# Antibody Fv changes at the surface of a PPOX class F420-dependent oxidoreductase

The target is a PPOX class F420-dependent oxidoreductase from Micrococcales.

Target sequence: MRHELAEKADHEYVSLTTYRRTGEPVATPVWMVRDGDRLLVTTGGASGKVKRLRHTPRVSLAGCDARGRVAPDEVPATAHAVVDASPETRERLDAALKAKYGMKYRLLRLGRRKDAASVALVITDPEH

Starting antibody Fv, heavy chain then light chain, each numbered sequentially from its own first residue: VH: QVQLVQSGAEVKKPGASVKVSCKASGYDIIAGPMHWVRQAPGQGLEWMGYIDPDSGTAEYNQKFKDRVTMTRDTSTSTVYMELSSLRSEDTAVYYCARPSVNESGLAYWGQGTLVTVSS VL: DVVMTQSPLSLPVTLGQPASISCRSSQSLLDDDGDILLHWFQQRPGQSPRRLIYKVSNRASGVPDRFSGSGSGTDFTLKISRVEAEDVGVYYCSQSVELPRTFGGGTKVEIK

Co-folded model of the target and the binder:
Amino acid sequence: MRHELAEKADHEYVSLTTYRRTGEPVATPVWMVRDGDRLLVTTGGASGKVKRLRHTPRVSLAGCDARGRVAPDEVPATAHAVVDASPETRERLDAALKAKYGMKYRLLRLGRRKDAASVALVITDPEH
Amino acid sequence: QVQLVQSGAEVKKPGASVKVSCKASGYDIIAGPMHWVRQAPGQGLEWMGYIDPDSGTAEYNQKFKDRVTMTRDTSTSTVYMELSSLRSEDTAVYYCARPSVNESGLAYWGQGTLVTVSS
Amino acid sequence: DVVMTQSPLSLPVTLGQPASISCRSSQSLLDDDGDILLHWFQQRPGQSPRRLIYKVSNRASGVPDRFSGSGSGTDFTLKISRVEAEDVGVYYCSQSVELPRTFGGGTKVEIK
Repeated sequence: MRHELAEKADHEYVSLTTYRRTGEPVATPVWMVRDGDRLLVTTGGASGKVKRLRHTPRVSLAGCDARGRVAPDEVPATAHAVVDASPETRERLDAALKAKYGMKYRLLRLGRRKDAASVALVITDPEH
Repeated sequence: QVQLVQSGAEVKKPGASVKVSCKASGYDIIAGPMHWVRQAPGQGLEWMGYIDPDSGTAEYNQKFKDRVTMTRDTSTSTVYMELSSLRSEDTAVYYCARPSVNESGLAYWGQGTLVTVSS
Repeated sequence: DVVMTQSPLSLPVTLGQPASISCRSSQSLLDDDGDILLHWFQQRPGQSPRRLIYKVSNRASGVPDRFSGSGSGTDFTLKISRVEAEDVGVYYCSQSVELPRTFGGGTKVEIK
């Protein structure tokens, strides 16, 4: 994994940009963790991000604050994202989120119990 | 700082093709889509489509889908728009444009390329 | 296609006075995430278009605060609180919610 992509997991929040079919960027702040040679994000299975990744797996990542505001000197990284609903990836993601975010992650799980199952976004280097 | 520099003006006859280039600097060309928008003399703006320079796939306005081809060369940070079977009504300034990474709308525009189609 | 209708087509204004440009869409511009994908562009004479406002009311970087956008549903407005000589040009609204992306017909702002 390229250094510029790997370093994005050092931020508390990352602005994840997915693209509409019209080419319109949609940026949302997410939690992000490193899992070996890939990055992982949790999201709802019915989210706009999952829908958009079906036709455009290219994403952009930028460190941000909790409201998604990106510093002027932040350099975005381009990446490739796929949706992974496997129990194996979910287990690794849950463990990594707990390690990085602690009580914040536990509170998130309590608030989301009634939703459909969450999925992982698996983020790797771009296709070229 | 992001710059989009387009190829020079062209004069074509009806039935010919034109290929306009757009060279990007100051950002990674694969970071986002590159759009093409044209403007006939004294008229408004018309969206033609975009290419995703990472995958090389394109989304075309159906009005042009049989006559327009968008390509890229990532090694030279350049995208291309080719319009075939030219007609007099294709006389226009052709712009490349792209969004910023996380803001809506077309944030960056090339200087425009005038294509004149006359017999 | 989503039709974007602007009025007036021509807008002569006196320096230092306010200007208001209307844009109406043939359908809602609300996307799945609750954003309204309506944008405004300025094209000065002989220049490329320049983004002024995105998502109804967000000013692009470097755009003076005398420009503001508002609206909801299908009706949107661009306002210039005090017109300056450099504001001469054509203003376009645009939608990016549906394919093909479309623009309004433009409003030409002139100093009278």

All structures and outcomes here were computed: each outcome is a predicted change in binding, not a measured one.

## CDR-H1 and the light-chain loops

Round 1 made the change P33Y in heavy-chain CDR-H1. Predicted affinity increased, and Y33 was carried into the parent sequence. P33 had rested on target Y19 and G23; Y33 kept both contacts and added target R58. The larger aromatic side chain probably helped by covering more of this surface. Nearby, heavy-chain I30 gained a backbone hydrogen bond to R58, while heavy-chain V101 lost one to target T17.

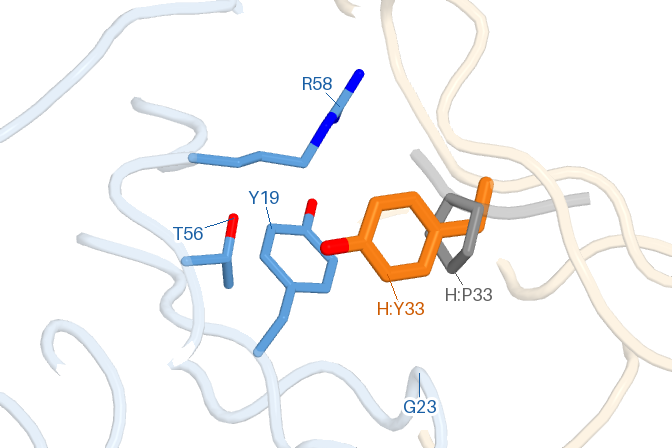
Heavy-chain P33Y, with the old side chain in gray, the new one in orange, and target residues Y19, G23, T56 and R58 in blue. Throughout, dashed lines are the polar contacts of just the one model drawn; the description keeps to bonds found in a majority of the models.

Round 2 turned to light-chain CDR-L3 with the change L99F. By the model, this version was far less likely to bind than the parent sequence, which stayed in place. Both L99 and F99 lay against target R21 and T22, so the direct contacts looked alike. Elsewhere, heavy-chain Y33 lost its contact with target Y19 and heavy-chain Y50 its packing against R21. One inference is that the bulkier ring fitted poorly and disturbed its neighbors.

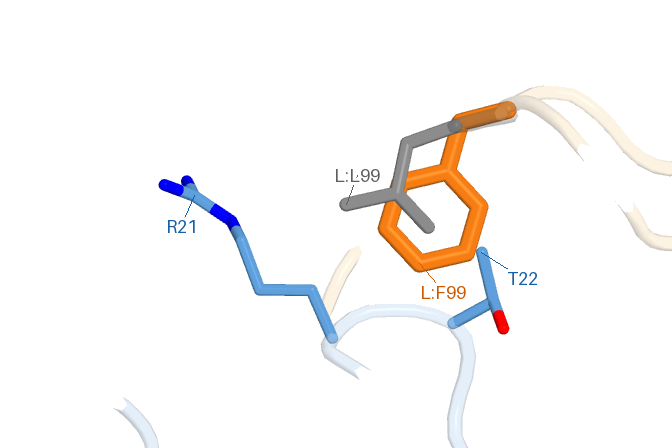
Light-chain L99F beside target residues R21 and T22.

Round 3 carried the change D33E in light-chain CDR-L1. It was predicted to bind worse, so D33 was retained. In the parent sequence, D33 formed salt bridges with target R20 and R52; E33 held only the one to R52, while also touching V26. Light-chain D32 picked up salt bridges to both arginines, but heavy-chain D54 lost its contacts with target E127 and H128. Since the charge was unchanged, the longer side chain may have been the difficulty.

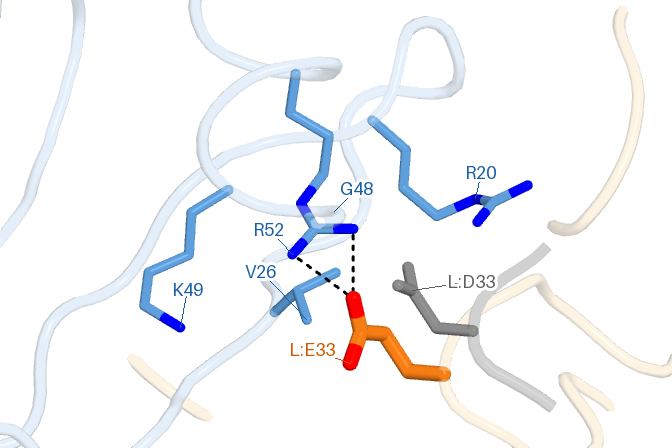
Light-chain D33E, drawn with target residues R20, V26, G48, K49 and R52.

Round 4 combined two CDR-L3 changes, L99F and R101S, in the light chain. The pair was expected to reduce affinity, and neither change was kept. F99 again covered target R21 and T22. R101 had formed a salt bridge with target E24 and a hydrogen bond to the backbone of T22, whereas S101 only grazed T22. Losing a positive charge opposite E24 plausibly contributed, but the pair does not separate the two effects.

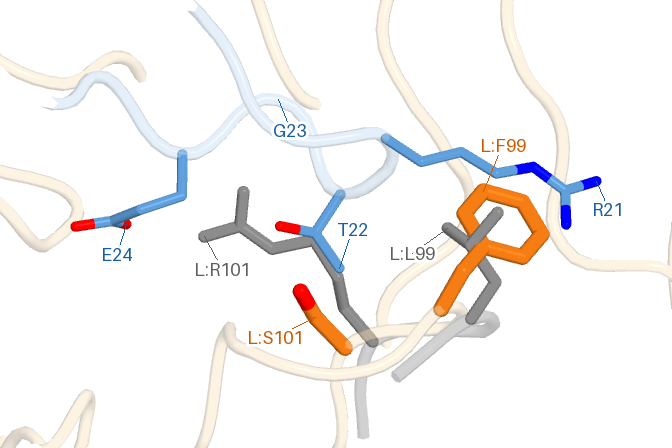
Light-chain L99F and R101S near target residues R21, T22, G23 and E24.

## CDR-H2 and its neighbors

The change in round 5 was D54L in heavy-chain CDR-H2. Predicted affinity was about the same, and the parent sequence kept D54. That aspartate made hydrogen bonds to target H80 and to the backbone of E127 and H128, although its negative charge sat close to that of E127. L54 gave up the hydrogen bonds and instead lay against R58, P126 and H128. Nonpolar contact may have offset the lost polar ones.

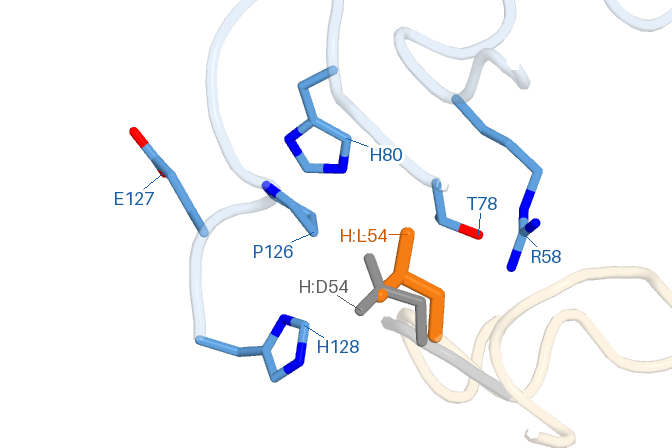
Heavy-chain D54L among target residues R58, T78, H80, P126, E127 and H128.

Round 6 paired Y50V in CDR-H2 with V101I in CDR-H3, both in the heavy chain. The model predicted much weaker binding, and the parent sequence was unchanged. Y50 had made a hydrogen bond to the backbone of target R21 and packed against R21, T22 and G23; V50 did little more than brush T22. I101 kept the contact with target P76 and gained a backbone hydrogen bond to T17. The loss of the large, polar aromatic at position 50 is therefore the likelier cause, though no variant isolates it.

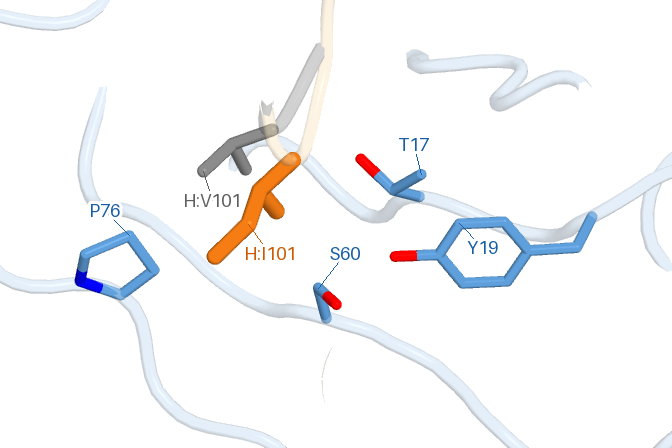
Heavy-chain V101I, one of the two changes in this round, with target residues T17, Y19, S60 and P76.

## CDR-L1 and CDR-L3

In round 7, light-chain CDR-L1 received the change D32R. It was predicted to diminish binding, leaving D32 in the parent sequence. D32 formed a salt bridge with target K51. R32 still touched that lysine, but now with a matching positive charge, so repulsion probably replaced attraction.

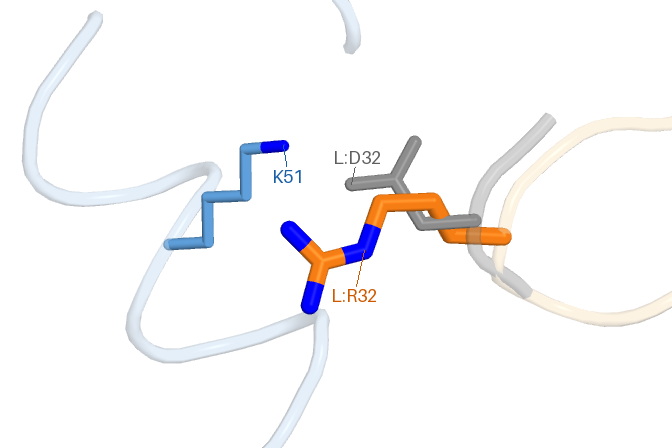
Light-chain D32R facing target residue K51.

Round 8 returned to light-chain CDR-L3 with the change L99A. This version was less likely to bind, by the model, and L99 remained. Where L99 had covered target R21 and T22, A99 made only slight contact with T22. The smaller side chain probably left too little nonpolar surface here.

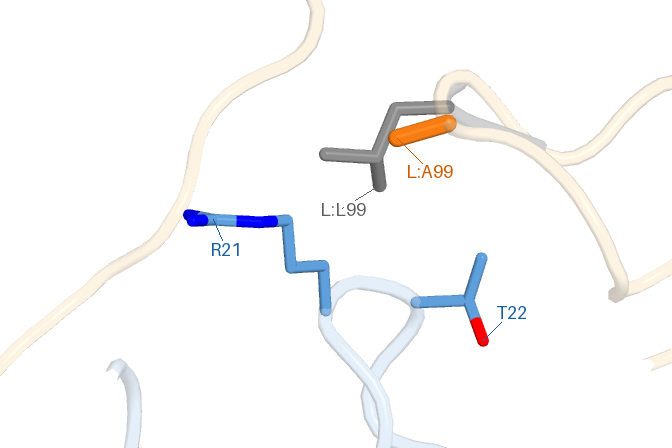
Light-chain L99A near target residues R21 and T22.

## CDR-H1 and CDR-H2

Round 9 joined G32W in CDR-H1 to D54Y in CDR-H2, both on the heavy chain. Together they were predicted to bind worse than the parent sequence, and both were dropped. G32 had only skimmed target R58, while W32 lay against P25. Y54 packed on T78 and P126 but lost D54's hydrogen bonds to H80 and to the backbone of E127 and H128. Those lost polar contacts may have mattered, but the two changes cannot be judged separately.

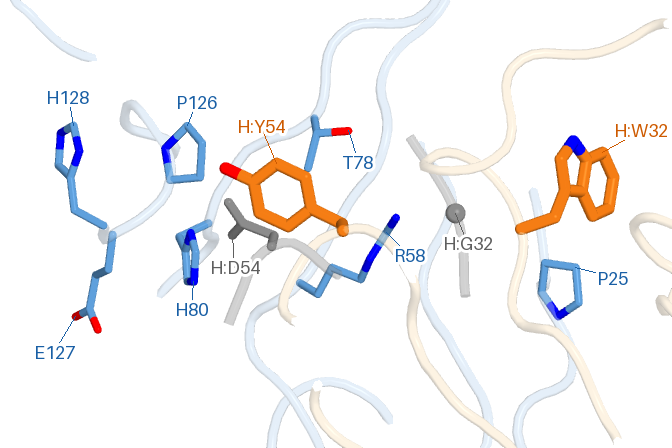
Heavy-chain G32W and D54Y, with target residues P25, R58, T78, H80, P126, E127 and H128.

Round 10 introduced A31T in heavy-chain CDR-H1. The model saw essentially no change in binding, so A31 stayed. Both residues made a backbone hydrogen bond to target R58, which is a likely reason for the neutral result. Heavy-chain P99 lost its contact with target P25, without evident cost.

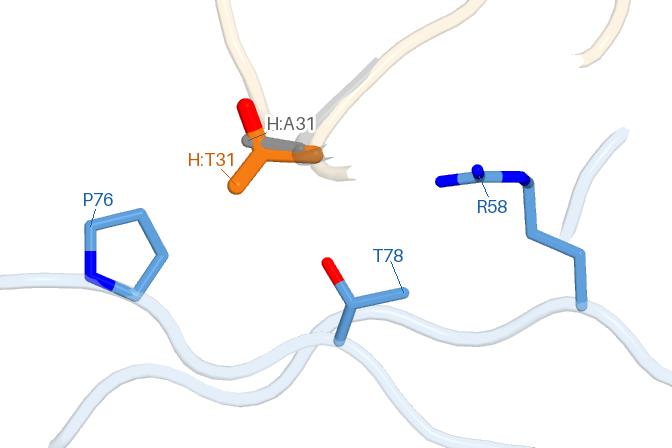
Heavy-chain A31T, shown with target residues R58, P76 and T78.

## CDR-H3 and CDR-H2

Round 11 placed the change E103R in heavy-chain CDR-H3. Predicted affinity decreased sharply, and the parent sequence kept E103. Neither side chain did more than graze target P25, so direct contacts do not explain the size of the drop. Heavy-chain D54 also lost its contacts with target E127 and H128, but how the charge reversal might have caused this is unclear.

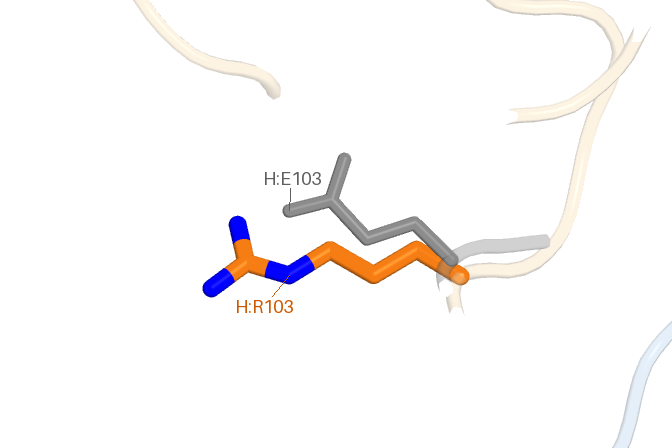
Heavy-chain E103R, with no target residue close enough to be drawn.

Round 12 made the change S55L in heavy-chain CDR-H2. It was expected to enhance affinity, and L55 joined Y33 in the parent sequence. S55 had scarcely met target E127; L55 settled against P57 and H80. Added nonpolar surface is a reasonable explanation, and it came despite the loss of heavy-chain P99's contact with P25 and of G105's backbone hydrogen bond to E24.

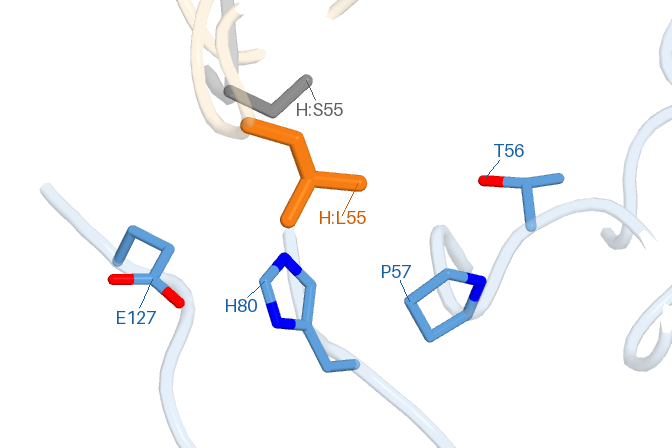
Heavy-chain S55L beside target residues T56, P57, H80 and E127.

The change in round 13 was N102W in heavy-chain CDR-H3. Binding was predicted to be far worse, and N102 was retained. N102 had made only light contact with target T17 and V70, whereas W102 packed against V70 and P76. Meanwhile, heavy-chain I30 lost its contacts with P126 and H128, and D54 its contact with P126. The bulky ring may have gained local contact at the expense of the interface around it.

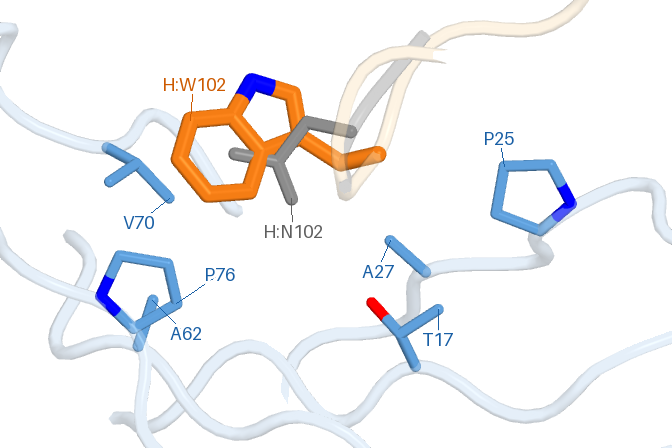
Heavy-chain N102W with target residues T17, P25, A27, A62, V70 and P76.

## Paired changes across both chains

Round 14 coupled heavy-chain D54Q in CDR-H2 with light-chain D31Q in CDR-L1. The pair was predicted to bind worse, and the parent sequence kept both aspartates. D54 had made hydrogen bonds to target H80 and to the backbone of E127 and H128; Q54 retained only its contact with P126. Q31 exchanged a salt bridge with R20 for a hydrogen bond. The larger loss of contacts was at position 54, which makes it the likelier source of the drop, not a proven one.

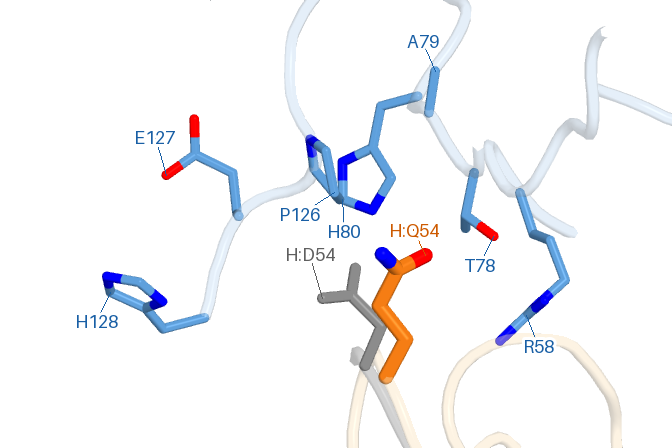
Heavy-chain D54Q, one of the two changes in this round, near target residues R58, T78, A79, H80, P126, E127 and H128.

Round 15 combined Y33V in CDR-H1 with V101A in CDR-H3, both in the heavy chain. By the model, the result was less likely to bind, so Y33 and V101 stayed. Y33 had covered target Y19, G23 and R58, but V33 only brushed R58. V101 had packed against P76, where A101 made just glancing contact. Both side chains became smaller, and lost surface is a plausible shared cause.

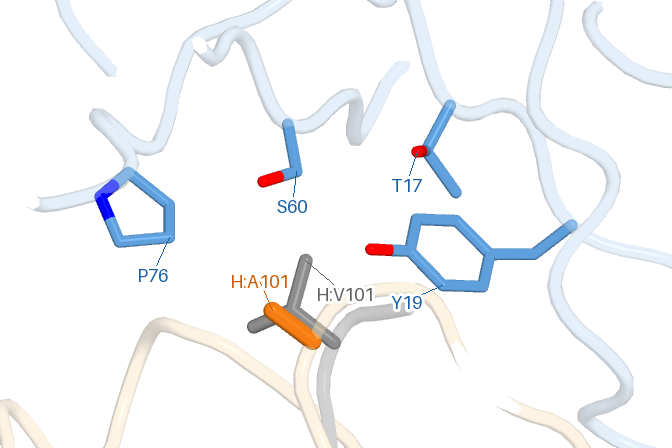
Heavy-chain V101A, one of the two changes in this round, with target residues T17, Y19, S60 and P76.

Round 16 brought together heavy-chain S100A in CDR-H3 and light-chain D31Q in CDR-L1. The pair was predicted to boost binding, and both changes entered the parent sequence. Neither S100 nor A100 held a steady target contact. Q31 kept its place against target R20, with a hydrogen bond replacing the salt bridge. Some neighboring contacts were lost, including the salt bridge between light-chain D33 and R52. The contacts do not explain the gain, and credit cannot be divided between the changes.

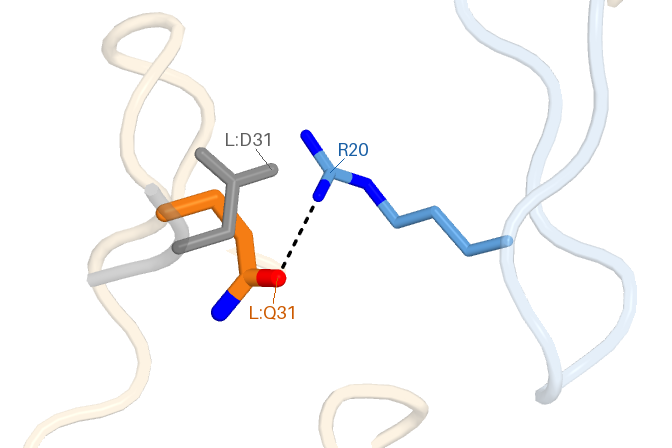
Light-chain D31Q, one of the two changes in this round, beside target residue R20.

## The resulting interface

The overall best design was the one from round 16. It carries heavy-chain P33Y, S55L and S100A and light-chain D31Q, and is predicted to bind far better than the starting Fv.

Final antibody Fv, heavy chain then light chain: VH: QVQLVQSGAEVKKPGASVKVSCKASGYDIIAGYMHWVRQAPGQGLEWMGYIDPDLGTAEYNQKFKDRVTMTRDTSTSTVYMELSSLRSEDTAVYYCARPAVNESGLAYWGQGTLVTVSS VL: DVVMTQSPLSLPVTLGQPASISCRSSQSLLQDDGDILLHWFQQRPGQSPRRLIYKVSNRASGVPDRFSGSGSGTDFTLKISRVEAEDVGVYYCSQSVELPRTFGGGTKVEIK

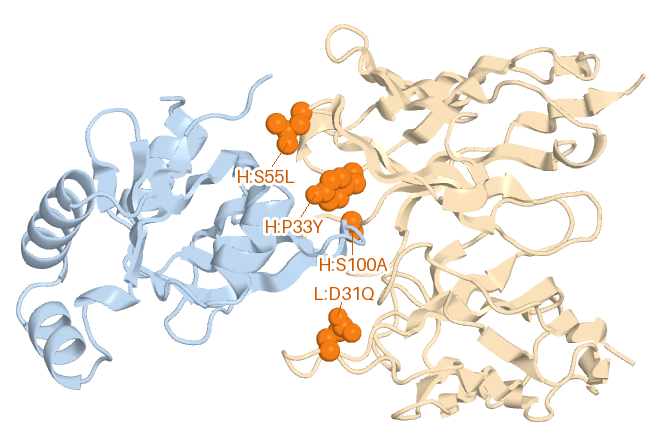
The whole final complex, with the target in pale blue, the binder in pale orange, and side chains that differ from the start as orange spheres.

## What this target wants from a binder

The predictions favor a heavy chain that offers broad aromatic and nonpolar surface. Tyrosine at position 33 outperformed proline against target Y19, G23 and R58, and valine there appeared only in a weaker pair. Y50 is best kept for its reach over R21, T22 and G23, although its replacement was tested only alongside another change. Leucine at 55 suits the surface formed by P57 and H80.

Position 54 is more permissive. Aspartate and leucine were predicted to be nearly equal, one through hydrogen bonds and the other through nonpolar contact, while tyrosine and glutamine appeared only in weaker pairs. In CDR-H3, tryptophan at 102 and arginine at 103 are best avoided. V101 remains unsettled, because its replacements were never tested alone.

The light chain faces a basic patch. Acidic side chains at 32 and 33 suit target R20, K51 and R52; arginine at 32 was unfavorable, and aspartate was favored over the longer glutamate at 33. Position 31 can apparently use glutamine to hold R20, though its two pairings had opposite outcomes. At 99, leucine was favored over both smaller alanine and bulkier phenylalanine. R101 is worth keeping opposite E24, with the caution that its loss was tested only together with L99F.